Mutating a helical minibinder against acylphosphatase

The starting design was a 70-residue minibinder that set two helices against a site made mostly of loops on a Bacillaceae acylphosphatase.

Starting binder: MDLRDLTMDQLKVLLDYLFRRIKLYNRLIAASESDEVRKRYKEIRKRYKDAVSDVVLVIYEKQAEEERRQ

Target: MPRYDITVTGRVQGVGFRYFAQLEAKQRELTGWVKNEDDGSVRMEAEGKEEALNNFIRALAQARYPAEVDDIIPLTIESVETESDFRIIH

A model of the two together, with the target as the first chain:
Amino acid sequence: MPRYDITVTGRVQGVGFRYFAQLEAKQRELTGWVKNEDDGSVRMEAEGKEEALNNFIRALAQARYPAEVDDIIPLTIESVETESDFRIIH
Amino acid sequence: MDLRDLTMDQLKVLLDYLFRRIKLYNRLIAASESDEVRKRYKEIRKRYKDAVSDVVLVIYEKQAEEERRQ
Repeated sequence: MPRYDITVTGRVQGVGFRYFAQLEAKQRELTGWVKNEDDGSVRMEAEGKEEALNNFIRALAQARYPAEVDDIIPLTIESVETESDFRIIH
Repeated sequence: MDLRDLTMDQLKVLLDYLFRRIKLYNRLIAASESDEVRKRYKEIRKRYKDAVSDVVLVIYEKQAEEERRQ
């Protein structure tokens, strides 16, 4: 199954965005992780069916106030295939 | 001051200000060549981040109250 390295910029830290991303990923049976970066962005890796990944990215773009997404930059990376959860990491 | 006394519009203005301060310190941290200066900037940024957390919590509470009335 495909795996994406996703960088999200905007007002995305301190606004519940990682929790939102985790819920959306779990609902779509995606595995991986999400993390705050020191530059203010949120970075994640997500693995699952391509349609679910595309729908997940669309959901991230529609995050509600106080979150505000500026850009989402996905890159295809090598799949891991051994993960069973979508975790917030630090 | 109790943030719960602010209107949603006032909370949004405050939140915009706090995020502008965080953006400033992100740039200062990235440009810093001294570990001591960088550490000081990170401490200041943390205070703004803590304030964001307080404001966001109140925004969520007001949003939840509005949803219950509907």

All structures and outcomes here were predicted by computation, and none was measured in an experiment.

On binder helix 1, Lys12 rested against target Tyr65, Asp16 formed a salt bridge with target Arg11, and Phe19 lay over target Arg11 and Val15. On helix 2, Arg45 held target Asp38 through a salt bridge and a backbone hydrogen bond, Val56 met target Val15 and Pro66, and Ile59 leaned on target Tyr65. Binder Tyr60 touched target Pro66 and hydrogen-bonded to the backbone of target Val15, while binder Gln63 bonded to that of target Tyr65. Each mutant was made from the current lead, the best binder up to that point.

1. For Leu15 to Ile with Ile59 to Val, the predicted change in binding was a large decrease. Position 15 only grazed the target either way, but shortening residue 59 cost its packing on target Tyr65. That lost reach may have mattered, and a new salt bridge from binder Lys42 to target Asp38 did not compensate.

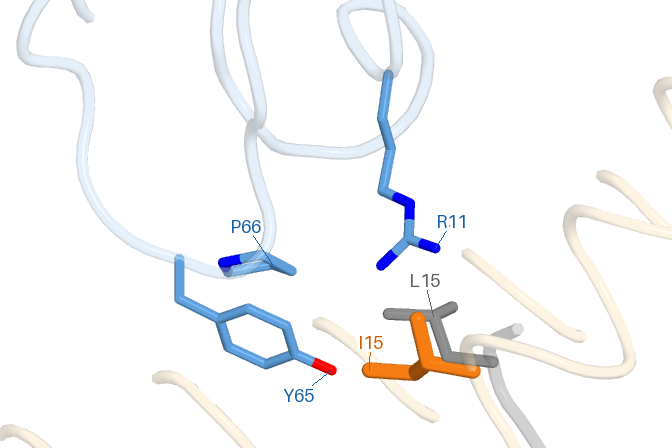
Leu15 to Ile, with the old side chain gray, the new one orange, and target Arg11, Tyr65 and Pro66 blue. Dashes in these pictures mark polar contacts in a single prediction; the discussion ignores those that don't recur across predictions.

2. Benchmarked against the current lead, Phe19 to Asp with Val56 to Tyr ranked far lower for predicted binding. Both original residues had covered target Val15, and the mutant had no reliable placement. A charge on that nonpolar surface or crowding by the larger ring could have been responsible.

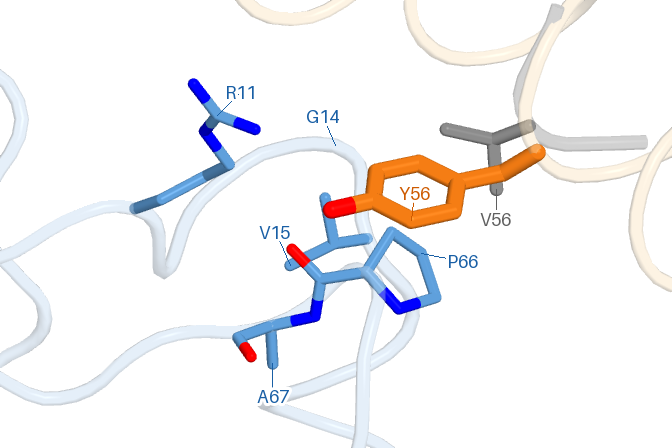
Val56 to Tyr, overlaid on the earlier pose, near target Val15 and Pro66.

3. The takeaway for Lys12 to Met with Phe19 to Tyr was that modelled binding deteriorated sharply. No convincing complex emerged. Methionine removed the charge beside target Tyr65, and tyrosine added a hydroxyl near target Arg11 and Val15, where it may have lacked a hydrogen-bond partner.

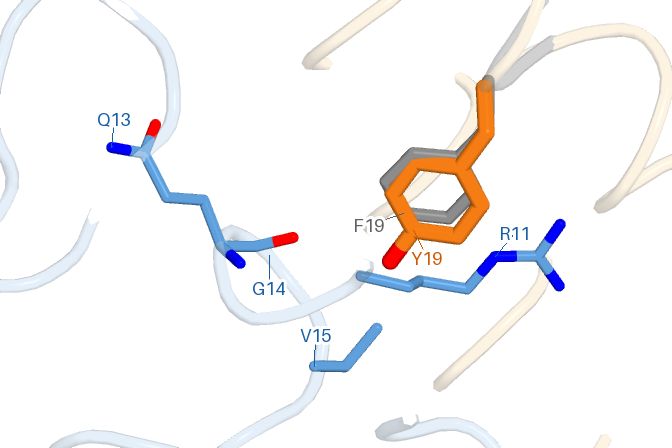
Phe19 to Tyr, overlaid on the earlier pose, near target Arg11 and Val15.

4. With the current lead as the baseline, Ile59 to Glu with Tyr60 to Ala greatly lowered predicted affinity. The binder's position became uncertain. Alanine could supply neither the ring against target Pro66 nor the hydroxyl for bonding to target Val15, and glutamate put a charge where isoleucine had met target Tyr65.

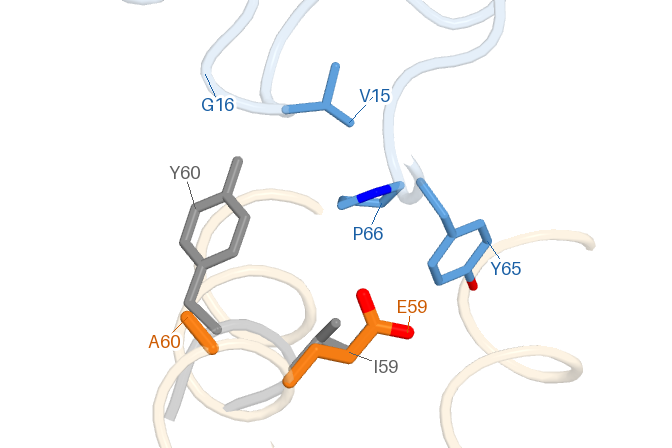
Ile59 to Glu and Tyr60 to Ala, overlaid on the earlier pose, near target Val15, Tyr65 and Pro66.

5. For Phe19 to Gln with Tyr60 to Met, the computed effect on binding was a steep decrease. The aromatic rings that had met target Arg11, Val15 and Pro66 gave way to flexible chains, which plausibly offered less packing surface. No dependable pose was available to confirm this.

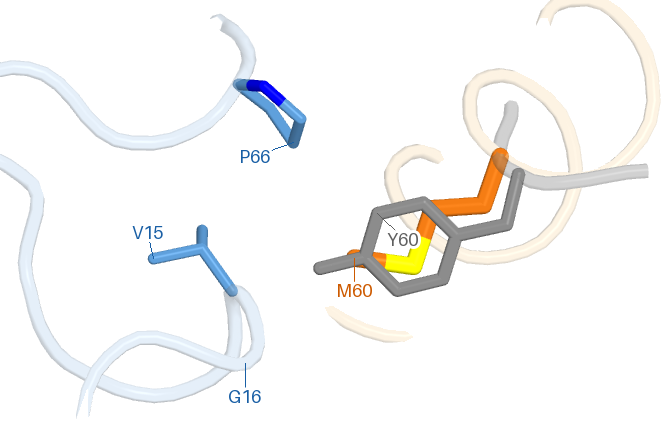
Tyr60 to Met beside target Val15, Gly16 and Pro66.

6. Compared with the current lead, Asp50 to Lys with Val56 to His ranked much lower for predicted binding, with no settled docking. Binder Asp50 had made no lasting target contact, though reversing its charge could have acted indirectly. Histidine may have been too bulky or polar for target Val15 and Pro66.

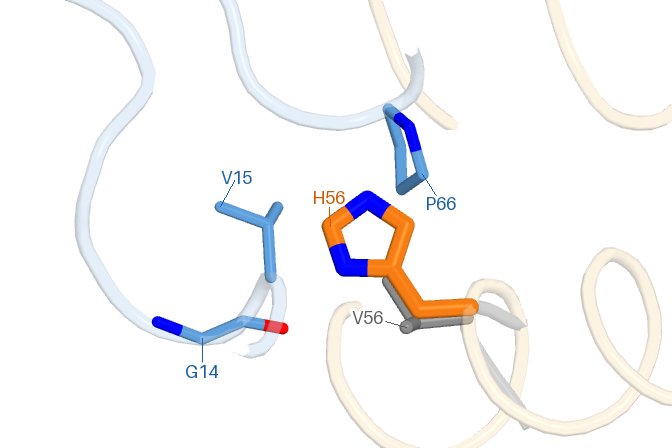
Val56 to His, overlaid on the earlier pose, near target Gly14, Val15 and Pro66.

7. The upshot of Asn26 to His with Val56 to Gln was that expected binding deteriorated badly. Binder Asn26 had only skimmed target Asp38, Asp39 and Gly40, whereas binder Val56 had made nonpolar contacts that an amide would probably suit less well. The new geometry was too uncertain to interpret.

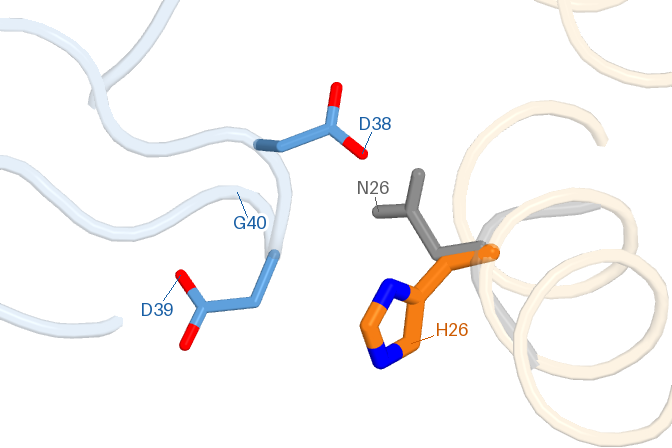
Asn26 to His, overlaid on the earlier pose, near target Asp38, Asp39 and Gly40.

8. Relative to the current lead, Leu15 to Arg with Lys49 to Ile sharply lowered modelled affinity and left no trustworthy pose. The new arginine may have been repelled by nearby target Arg11. Isoleucine also removed a polar group that had brushed target Gln13.

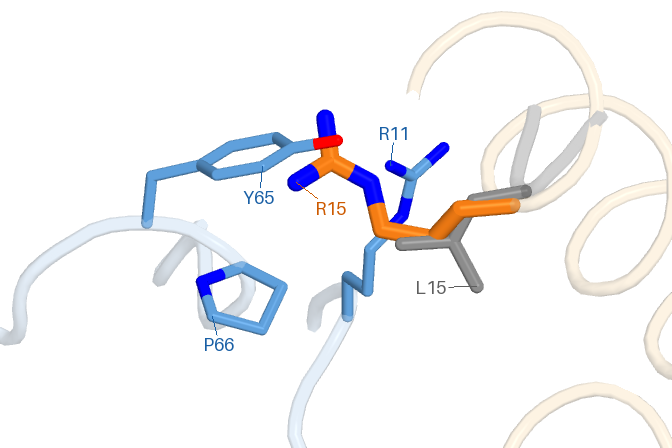
Leu15 to Arg, overlaid on the earlier pose, near target Arg11, Tyr65 and Pro66.

9. For Leu15 to Gln with Asn26 to Tyr, the predicted result was a large drop in binding. Glutamine brought polarity near target Tyr65 and Pro66, and tyrosine added bulk near target Asp39. Without a credible complex, neither could be singled out.

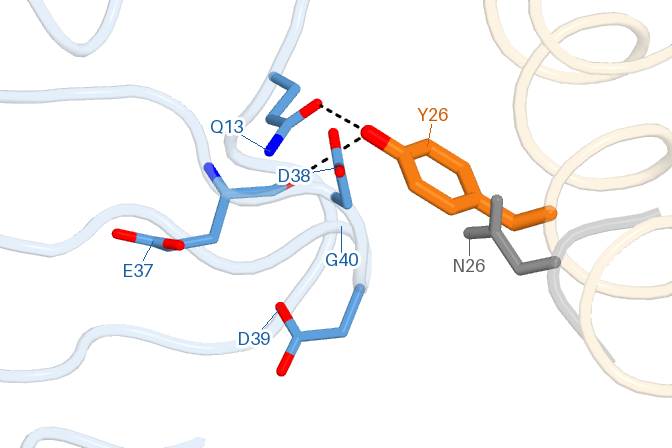
Asn26 to Tyr beside target Gln13 and Glu37 through Gly40.

10. Set against the current lead, Asn26 to Tyr with Ile59 to Glu ranked far lower for computed binding. Binder Tyr26 now lay against target Asp39 and Gly40, bonding to the latter's backbone, and binder Glu59 kept the packing on target Tyr65 while adding a hydrogen bond. Binder Leu15 and Lys49 also engaged target Tyr65 and Gln13, respectively. However, binder Val56 came away from target Val15 and Pro66, and binder Tyr60 lost its backbone bond, which perhaps outweighed the gains.

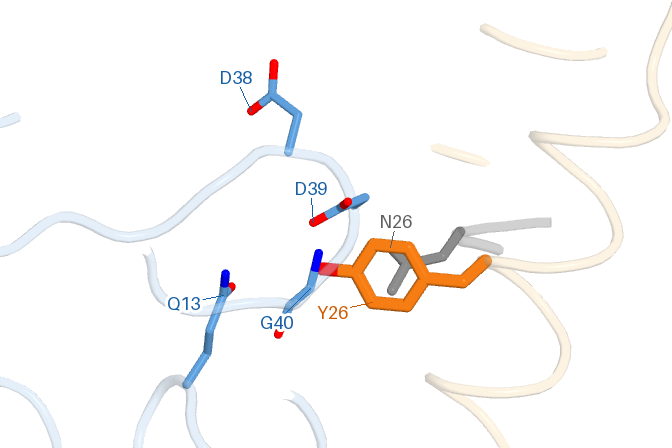
Asn26 to Tyr beside target Gln13, Asp38, Asp39 and Gly40.

11. The takeaway for Tyr60 to Gln with Gln63 to Met was that predicted binding improved. The hydrogen bonds to the backbones of target Val15 and Tyr65 disappeared, as did residue 60's packing on target Pro66, and the replacements made only glancing contact. The contacts therefore did not explain the gain. This mutant became the current lead, and both mutations were carried forward.

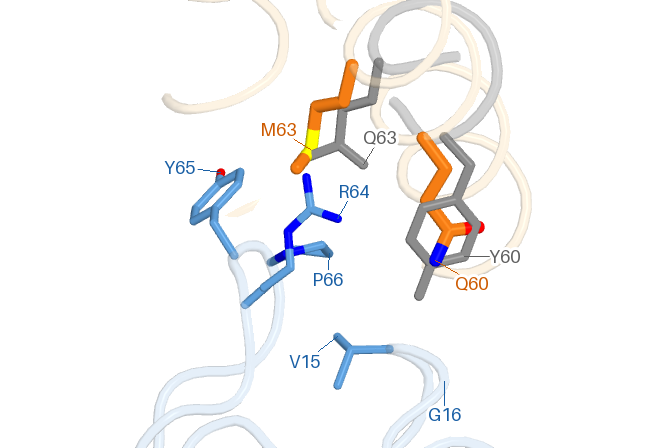
Tyr60 to Gln and Gln63 to Met beside target Val15, Arg64, Tyr65 and Pro66.

12. With the new lead as the baseline, Lys12 to Asn with Phe19 to Trp greatly lowered expected affinity. No clear binding mode was found. Asparagine may have been too short to lie along target Tyr65, or tryptophan too large for the space by target Arg11 and Val15.

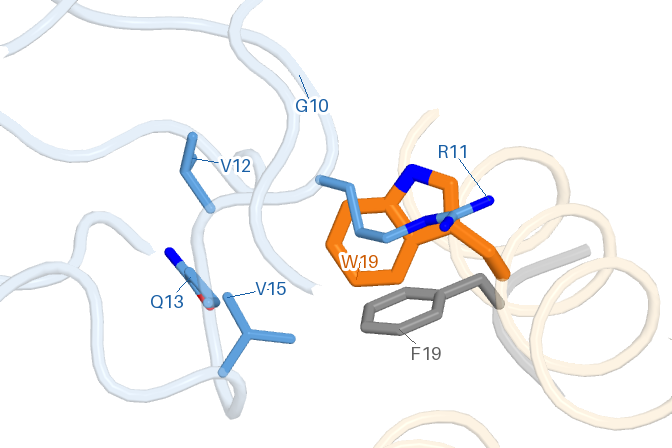
Phe19 to Trp beside target Gly10, Arg11 and Val15.

13. For Phe19 to Met with Asn26 to Ile, the modelled change in binding was a large decrease, and the binder could not be placed reliably. Methionine kept position 19 nonpolar, so a flat ring might have mattered against target Arg11. Placing isoleucine near the acidic target loop was another possible cause.

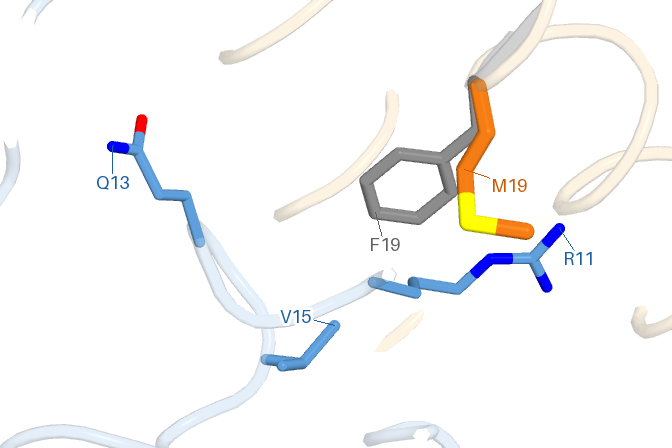
Phe19 to Met, overlaid on the earlier pose, near target Arg11, Gln13 and Val15.

14. Benchmarked against the current lead, Phe19 to His with Leu57 to Ile ranked lower for predicted binding. Histidine still lay against target Arg11, now joined by binder Leu15, but lost target Val15. Position 57 had no stable target contact in either form. The smaller, more polar ring seemed to replace phenylalanine only in part.

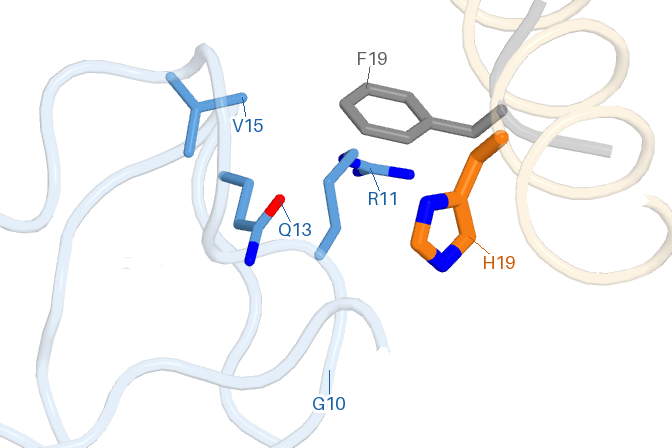
Phe19 to His beside target Gly10, Arg11, Gln13 and Val15.

15. The upshot of Phe19 to His with Ser53 to Asp was that computed binding deteriorated severely. Unlike the previous histidine mutant, this one had no well-defined pose. Binder Ser53 had not steadily touched the target, but the comparison suggested that a carboxylate there added its own penalty.

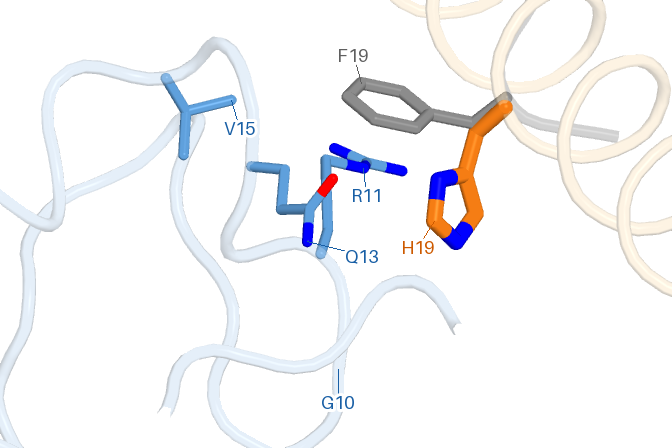
Phe19 to His in this mutant, near target Arg11 and Val15.

16. Relative to the current lead, Leu15 to Asp with Phe19 to Tyr lowered predicted affinity by a wide margin. Aspartate could in principle have paired with target Arg11, yet no convincing complex formed. Both mutations added polar groups, which may have been costly to shield from water.

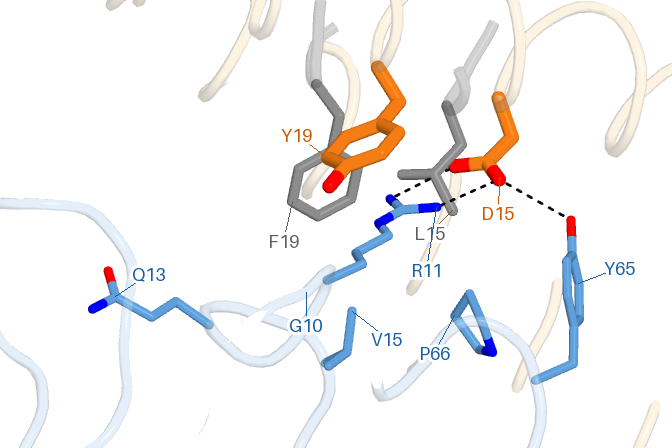
Leu15 to Asp and Phe19 to Tyr beside target Arg11, Val15, Tyr65 and Pro66.

17. For Arg21 to Gln with Val52 to Phe, the predicted change in binding was a large increase. Valine had just grazed target Gly14, whereas phenylalanine spread across target Arg11, Gly14 and Val15. Glycine has no side chain, so a ring can settle close to its backbone. Binder Leu15 and Phe19 gained packing on target Arg11 and Gly10, respectively. In exchange, binder Asp16 lost its salt bridge, binder Phe19 left target Val15, and binder Val56 left target Pro66. Position 21 had no steady target contact before or after, making the ring the likelier cause, although it was not tested alone. Both mutations passed into the current lead.

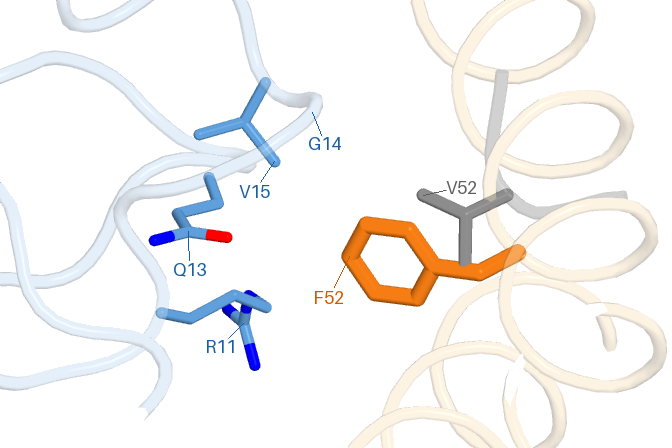
Val52 to Phe beside target Arg11, Gln13, Gly14 and Val15.

18. Compared with that lead, Asn26 to Ser with Phe52 to Ser ranked far lower for modelled binding and gave no dependable pose. Serine was presumably too small to cover target Arg11, Gly14 and Val15. Binder Asn26 had by then formed a hydrogen bond to the backbone of target Asp39, so shortening it may also have hurt.

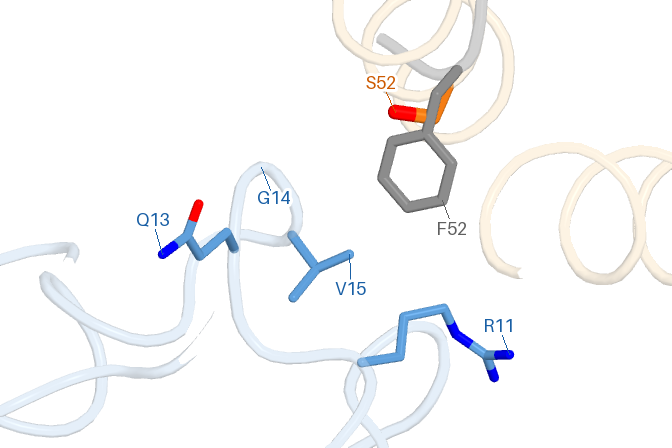
Phe52 to Ser, overlaid on the earlier pose, near target Arg11, Gly14 and Val15.

19. The takeaway for Lys12 to Arg with Phe52 to Arg was that predicted binding deteriorated greatly. Binder Arg12 stayed against target Tyr65, but binder Arg52 traded the ring's broad packing for a hydrogen bond to the backbone of target Gln13. Binder Asp16 regained its salt bridge and Phe19 shifted from target Gly10 back to target Val15, while binder Leu15 lost its packing and Asn26 its hydrogen bond. The polar contacts apparently could not replace the aromatic cover.

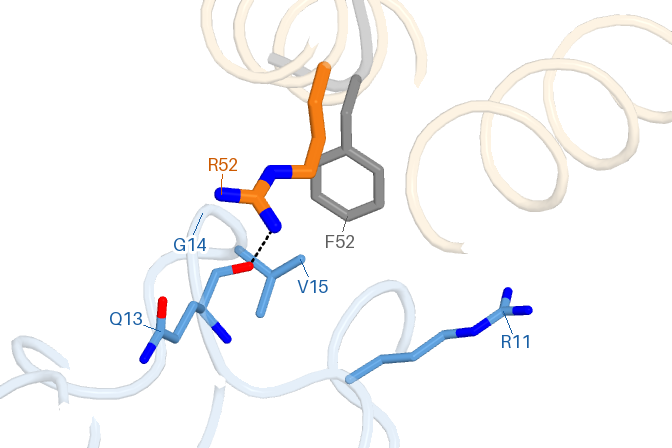
Phe52 to Arg beside target Arg11, Gln13, Gly14 and Val15.

The best design overall was mutant 17, carrying Arg21 to Gln, Val52 to Phe, Tyr60 to Gln and Gln63 to Met. It ranked far above the start for predicted binding, and its interface was modelled with confidence.

Final binder: MDLRDLTMDQLKVLLDYLFRQIKLYNRLIAASESDEVRKRYKEIRKRYKDAFSDVVLVIQEKMAEEERRQ

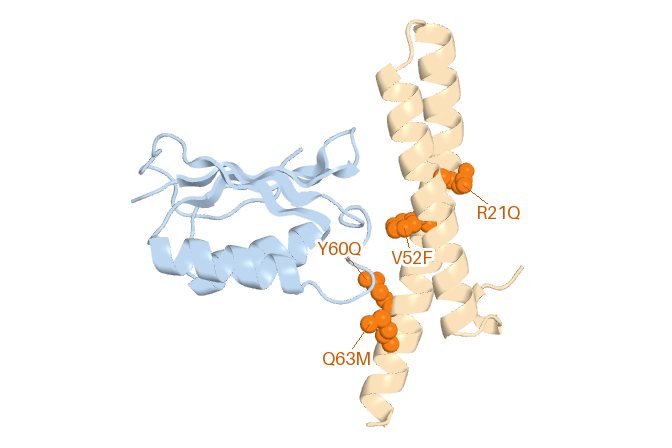
The final complex, with the target pale blue, the binder pale orange, and side chains that differ from the start as orange spheres.

For this target, the predictions favored nonpolar cover over the loop from Gly10 to Val15, supplied by binder phenylalanines at 19 and 52, leucine at 15 and a compact valine at 56. They also favored long or nonpolar side chains around target Tyr65, where binder Lys12, Ile59 and Met63 all packed in the final model. Polar contacts completed that interface: binder Arg45 with target Asp38, binder Asn26 with the backbone of target Asp39, and binder Glu67 with target Arg64. Positions 45 and 67 were never varied.

The predictions disfavored replacing binder Phe19, even with another aromatic, along with polar or charged residues at 15 and 52, larger polar ones at 56, and valine or glutamate at 59. Extra hydrogen bonds did not rescue mutants that lost packing around target Val15. Because mutations always came in pairs, each of these single-position preferences remained an inference.